The target was FAD assembly factor SdhE from Alphaproteobacteria.

Target sequence: MTLNIEELKRKIIYRSIYRGTKEMDILLNAFTKTIIDKLNEKELQNLLDLLTIDDGNLYKFKEGKKINLTIKENRITKLFKEYVYKK

Starting nanobody, numbered sequentially rather than by an antibody scheme: QVQLQESGGGLVQAGGSLRLSCTTSGFTSQIIGLSWFRQAPGEEREFVGRILDDDSPTGYADSVKGRFTISRDNAKNTFYLQMNSLKTEDTAVYYCAAVGFRDGKEYWGQGTQVTVSS

Modelled complex:
Amino acid sequence: MTLNIEELKRKIIYRSIYRGTKEMDILLNAFTKTIIDKLNEKELQNLLDLLTIDDGNLYKFKEGKKINLTIKENRITKLFKEYVYKK
Amino acid sequence: QVQLQESGGGLVQAGGSLRLSCTTSGFTSQIIGLSWFRQAPGEEREFVGRILDDDSPTGYADSVKGRFTISRDNAKNTFYLQMNSLKTEDTAVYYCAAVGFRDGKEYWGQGTQVTVSS
Repeated sequence: MTLNIEELKRKIIYRSIYRGTKEMDILLNAFTKTIIDKLNEKELQNLLDLLTIDDGNLYKFKEGKKINLTIKENRITKLFKEYVYKK
Repeated sequence: QVQLQESGGGLVQAGGSLRLSCTTSGFTSQIIGLSWFRQAPGEEREFVGRILDDDSPTGYADSVKGRFTISRDNAKNTFYLQMNSLKTEDTAVYYCAAVGFRDGKEYWGQGTQVTVSS
């Protein structure tokens, strides 16, 4: 099924919360909400791809640690690594 | 119209098991995912776990990992929460909730009581 932009955004937001780790839920939801309305369709897909990665690997990736899977770097991964959550 | 209905709650001794069901009806569009929440008296509603619309792994709150499992039976339009090794801290009203792709609306069941006695 092909999702339109609004449906794609809803899927992305859902995947950014309720991941099982409170700290990652907070970080990823805040990051997602900060940028989602500024992204084109390709960047939205890149954000969805990032959010399909498990929390352990995402945490290691953000801290620059070695991980066992390849994350294709793009504008979204750069923004994520630079993002600083402020309460 | 879209409806969710929980069932399967009851009284169980600590260390026991229960399986909750969430039957869905009236969905004219595919859901993004289904989540289970619980709320104990005087406490805020707590996320328990979720299952997505694809083959992605289910996610669980740390407090229930390894003890609770979410599954689905599409032929019956039903989702399950299998609760094993129950603790008195698991006592709560359990809710299922879903979000639709097309309307973005959040749908909730009425809840089912789970009481775990020592």

All structures and outcomes described here were predicted computationally rather than measured, and real binding may differ.

The starting nanobody served as the template for the first mutant, L34V + S56E. In CDR1, L34 only grazed target Y14, while S56 in CDR2 formed a hydrogen bond to target R15. Predicted affinity decreased. The mutant could not be placed reliably on the target, so there was no evidence that the new glutamate paired with the arginine, and neither mutation could be singled out.

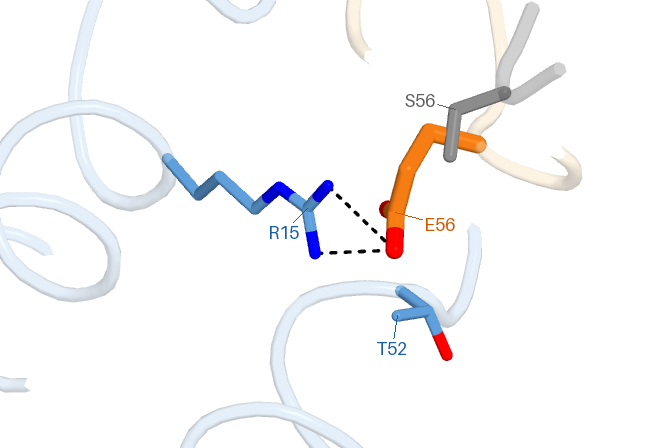
Binder mutation S56E beside target R15 and T52, with the old side chain in gray, the new one in orange and target residues in blue. Throughout, dashed lines are the polar contacts of just the one model drawn; the description keeps to bonds found in a majority of the models.

S35D + R50A altered binder S35, which hydrogen-bonded to target Y14, and binder R50. This CDR2 arginine bonded to the backbone of target I17 and Y18 and lay against Y18, close to the like charge of target R19. The pair was predicted to destabilize the complex, and no dependable binding mode emerged. The loss of the arginine's hydrogen bonds may have outweighed any relief from repulsion, although the new aspartate could also have contributed.

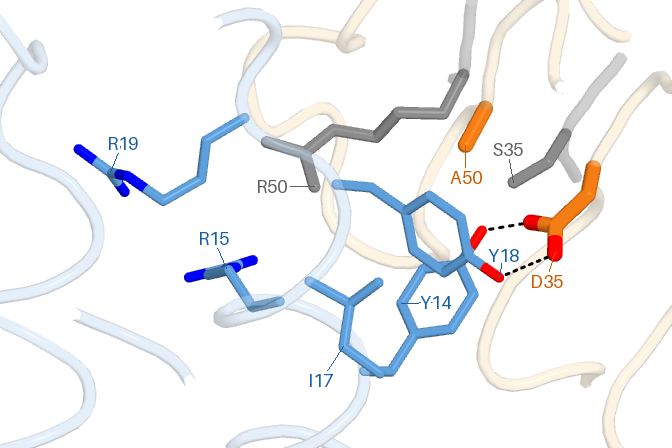
S35D + R50A with target Y14, R15, I17, Y18 and R19.

In CDR3, R102Y replaced an arginine whose contact with target R10 was a backbone hydrogen bond. Predicted affinity fell, and the orientation of the binder became uncertain. Because tyrosine offers the same backbone groups, the original contact did not explain the result.

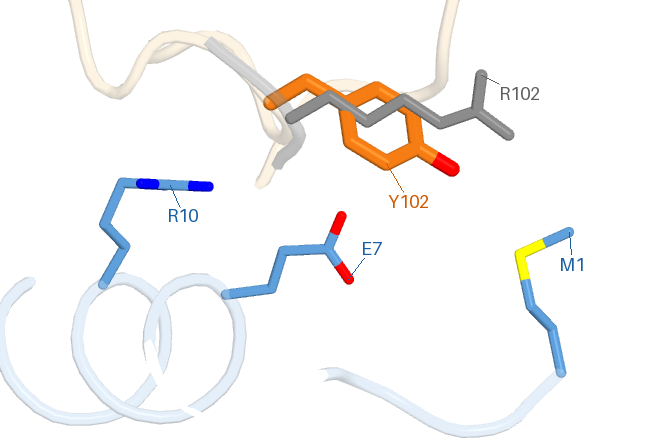
R102Y with target M1, E7 and R10.

I32Y + G104W introduced aromatic side chains into CDR1 and CDR3. Binder I32 had rested against R10, K11 and Y14 on a target helix, whereas G104 scarcely reached R10. Together the mutations were predicted to stabilize the complex, and this mutant became the template. Y32 retained the packing against target K11 and Y14 and added a hydrogen bond to R15, while W104 covered target R10, K11 and Y14. Binder R50 now packed against and hydrogen-bonded to target Y14, giving up its bond to the Y18 backbone and its proximity to R19, and binder S35 lost its bond to Y14. Aromatic rings suit both a tyrosine partner and the long stems of lysine and arginine, so fuller coverage of the helix was a plausible cause, though the two contributions could not be separated.

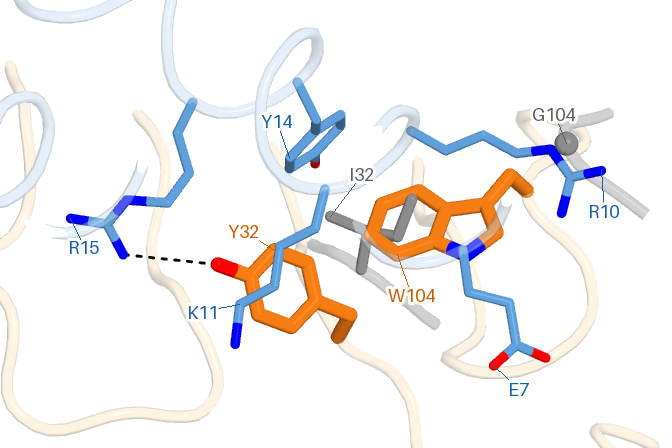
I32Y + G104W with target E7, R10, K11, Y14 and R15.

On this template, G33E gave a charged side chain to a CDR1 glycine that lay in marginal contact with target Y14. Predicted affinity decreased sharply. No reliable arrangement was obtained, but there was probably little room beside the tyrosine ring, and burying a carboxylate there would be costly.

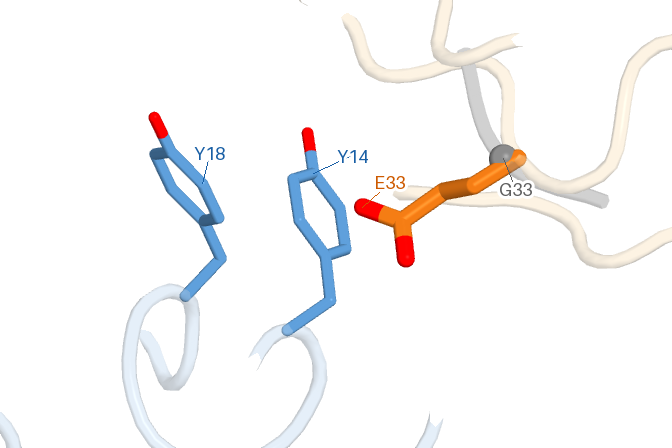
G33E with target Y14 and Y18.

R50A was next made alone. In the template, this arginine hydrogen-bonded to both the backbone and side chain of target Y14 and lay against Y14 and Y18. Its truncation was predicted to destabilize the complex severely, leaving no well-defined interface. A methyl group can neither span the tyrosines nor donate hydrogen bonds, which suggested that R50 acted as an anchor.

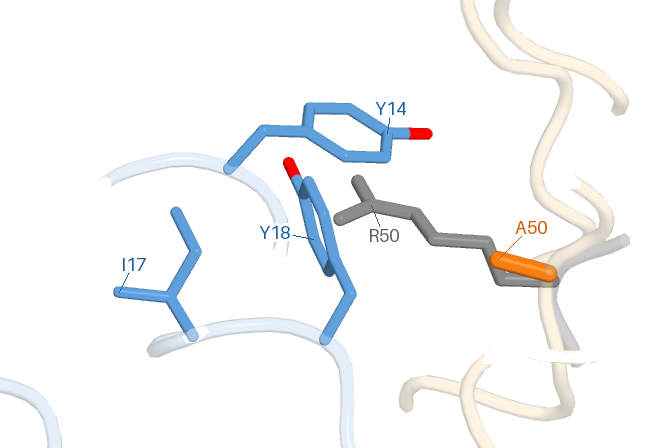
R50A with target Y14, I17 and Y18.

Y32D + G33L changed adjacent CDR1 residues: the tyrosine that engaged target K11, Y14 and R15, and the glycine at the edge of Y14. The result was a decrease in predicted affinity, with the new contacts unresolved. Loss of the aromatic surface, crowding by leucine, or both could have been responsible.

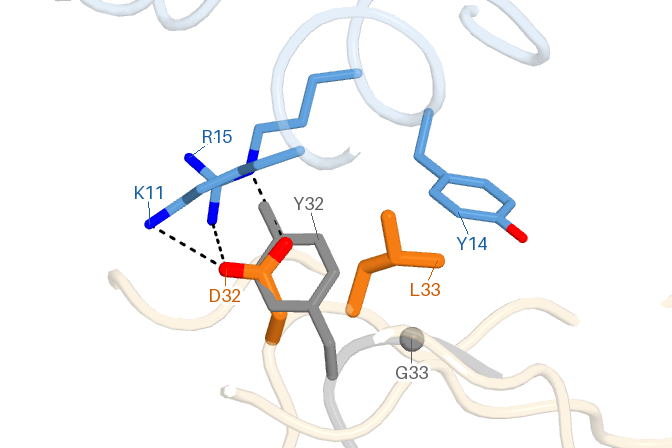
Y32D + G33L with target K11, Y14 and R15.

In Y32N + R50Y, the same binder tyrosine was exchanged along with the arginine that contacted target Y14 and Y18. Strong destabilization of the complex was predicted, and the binder had no trustworthy placement. Asparagine offers little packing surface, and tyrosine lacks the flexible reach and multiple donors of arginine, so either mutation may have loosened the hold on target Y14.

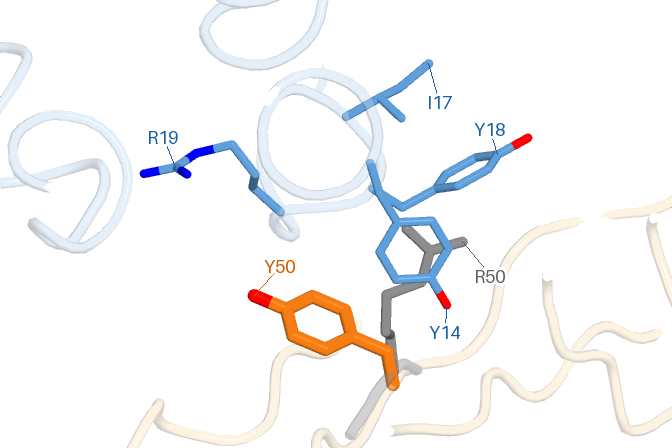
R50Y, with the mutant laid onto the template's pose, beside target Y14, I17, Y18 and R19.

S56G removed the CDR2 hydroxyl that hydrogen-bonded to target R15. Predicted affinity increased, and the mutation was carried into the template. G56 made only glancing contact with R15, while binder R102 gained packing against target E7. These contacts did not readily account for the gain. One possibility was that glycine allowed a loop conformation less accessible to serine or to the glutamate tried earlier.

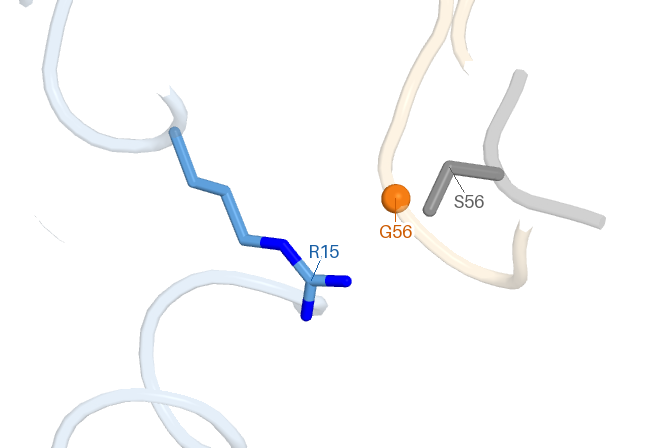
S56G with target R15.

G33E was then repeated in the template containing G56, where binder G33 still only brushed target Y14. Predicted affinity again dropped steeply, without a credible binding geometry. The change in CDR2 had apparently done nothing to accommodate glutamate in CDR1.

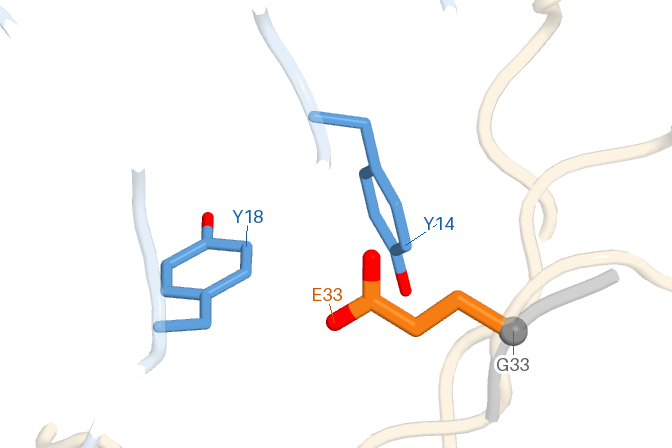
G33E, with the mutant superimposed on the template's pose, beside target Y14 and Y18.

Both mutations of R50W + D55N lay in CDR2. R50 had bonded to the backbone of target Y14 and I17 and packed against Y14 and Y18, while D55 formed a salt bridge with target R15. This combination was predicted to destabilize the complex greatly, and its contacts could not be assigned. Tryptophan probably could not reproduce the arginine's bonds to the target backbone, and neutralizing the aspartate may have added to the cost.

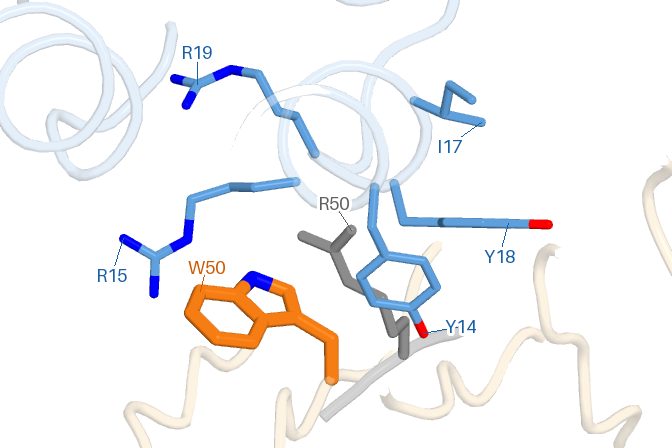
R50W with target Y14, R15, I17, Y18 and R19.

G59V placed a branched side chain on a CDR2 glycine that skirted target loop residues Y18 and R19. Predicted affinity decreased, even though V59 packed against R19 and binder Y32 gained packing against target R15. The added contacts therefore did not explain the outcome, and valine may instead have strained the local backbone.

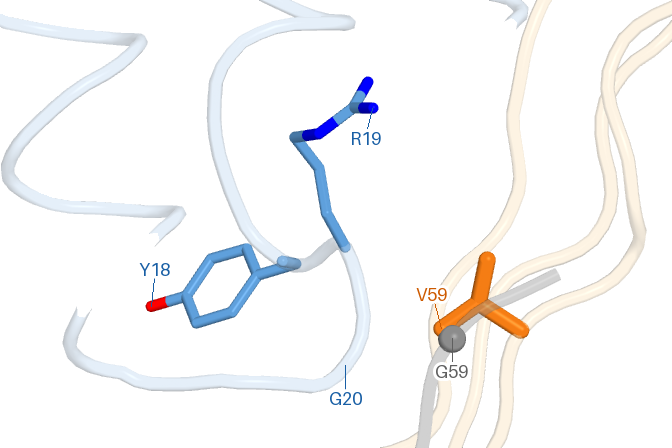
G59V with target Y18, R19 and G20.

L52F + W104A enlarged a CDR2 leucine that touched target Y14 and shortened the CDR3 tryptophan that covered target R10, K11 and Y14. A large increase in predicted affinity followed, and both mutations entered the template. F52 reached target R15 as well as Y14, whereas A104 kept contact only with R10. In CDR1, Y32 gained packing against target R10 and a hydrogen bond to the E7 backbone, and the backbone of binder G33 bonded to target Y14. Binder R102 lost a bond to the backbone of target T2. Phenylalanine may have filled the space beside the helix more completely while removal of the tryptophan let CDR1 settle closer, but neither mutation was tested alone.

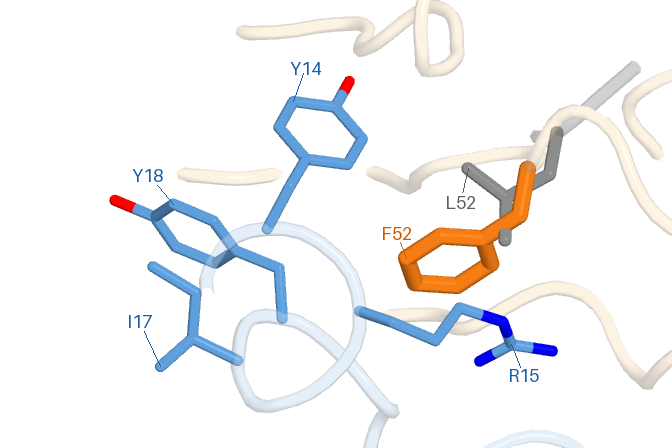
L52F with target Y14, R15, I17 and Y18.

P57L replaced a CDR2 proline that lay against target D54 and made a backbone hydrogen bond to target R15. It was predicted to destabilize the complex markedly. L57 barely reached target R15 and T52, and the binder's own D54 lost its packing on those residues. The salt bridge to target K11 passed from binder D53 to binder D54, and binder D55 paired with target R15. Proline's rigidity had probably held this acidic loop in a favorable shape, for which the new charge pairs did not compensate.

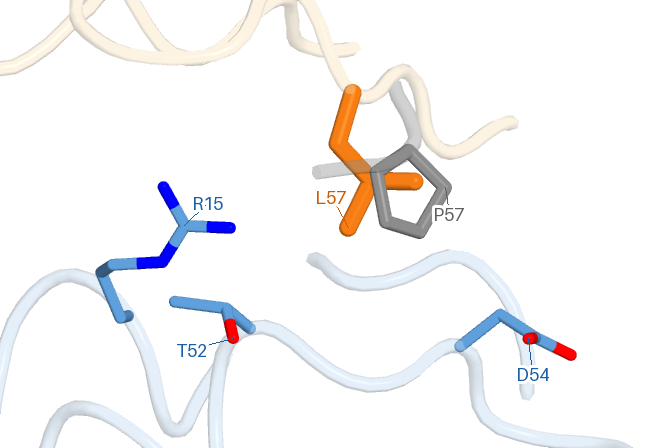
P57L with target R15, T52 and D54.

In G33E + R102Q, the glycine being replaced now bonded through its backbone to target Y14, and the arginine packed against target E7 and formed a salt bridge with it. Predicted affinity decreased substantially, and the binding mode was indeterminate. Given its earlier behavior alone, G33E could have sufficed, so the cost of losing the salt bridge remained unknown.

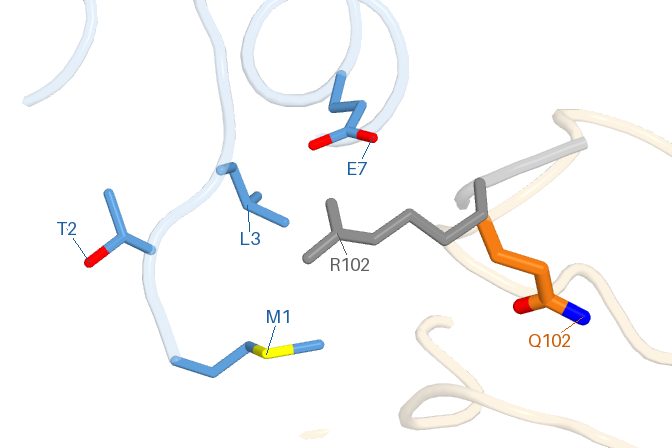
R102Q, with the mutant overlaid on the template's pose, beside target M1, T2, L3 and E7.

Y32I + F52L returned two binder positions to their starting residues. Y32 had bonded to the target E7 backbone and lain across R10, K11 and Y14, while F52 contacted target Y14 and R15. The reversion was predicted to destabilize the complex strongly. Although no reliable structure resulted, the smaller aliphatic side chains presumably left the helix poorly covered at one or both positions.

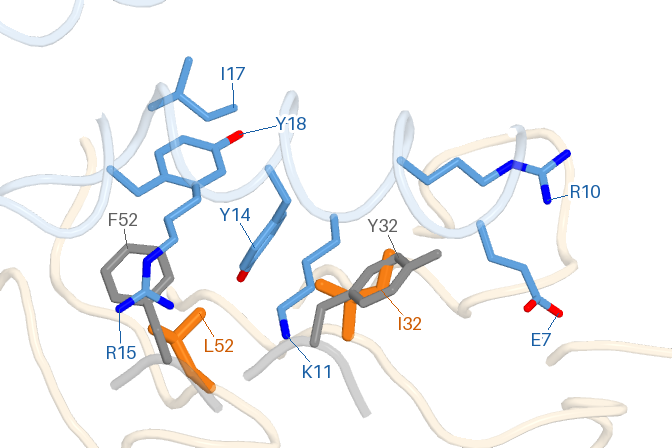
Y32I + F52L with target E7, R10, K11, Y14, R15, I17 and Y18.

Q30R + G59W changed a CDR1 glutamine with no persistent target contact and the glycine bordering target Y18, R19 and G20. Predicted affinity fell considerably. R30 packed against target M1 and W59 against target R19 and D54, while binder S35 bonded to target Y14. Binder D54 gained a salt bridge to target K11 but lost its packing on R15 and T52, and binder P57 lost its bond to R15. In line with G59V, bulk at position 59 may have disturbed CDR2, although Q30R could not be excluded.

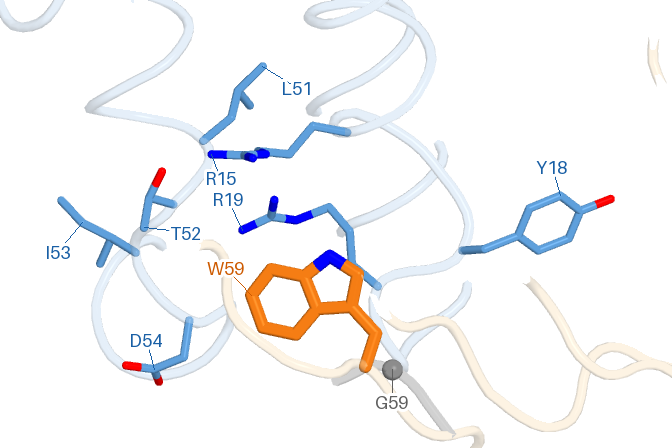
G59W with target R15, Y18, R19, L51, T52, I53 and D54.

The best design overall carried I32Y + L52F + S56G + G104A relative to the starting nanobody, and its predicted affinity was far higher.

Final sequence: QVQLQESGGGLVQAGGSLRLSCTTSGFTSQIYGLSWFRQAPGEEREFVGRIFDDDGPTGYADSVKGRFTISRDNAKNTFYLQMNSLKTEDTAVYYCAAVGFRDAKEYWGQGTQVTVSS

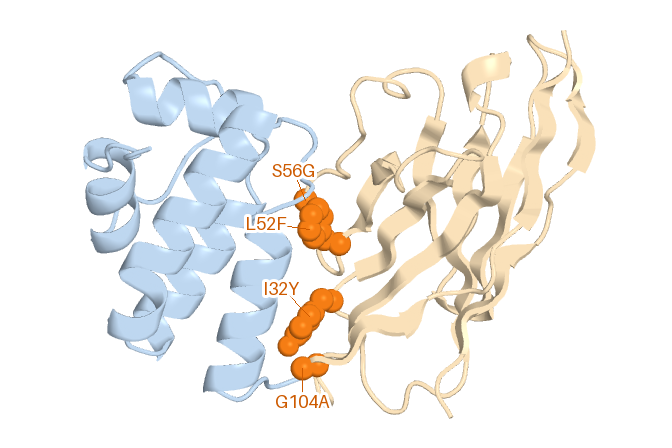
The whole final complex, with the target in pale blue, the binder in pale orange and side chains that differ from the start as orange spheres.

Taken together, the predictions favored a binder that enclosed target Y14 and the helical residues around it. In the confidently modelled final interface, aromatic binder residues Y32 and F52 covered this surface, supported by V99, while R50 combined hydrogen bonds to target Y14 with packing against Y14 and Y18. Framework F37 and F47 also met target Y18, and CDR3 F101 met target M1 and L3, although these positions were never varied. Complementary charges lay around this core, with binder D53, D54 and R102 pairing with target K11, R15 and E7, respectively.

The predictions also favored glycine at binder positions 33, 56 and 59, proline at 57 and, in combination with F52, a small residue at 104. They argued against replacing R50, placing glutamate at 33 or adding bulk at 59, even where a larger side chain made new contacts with the target.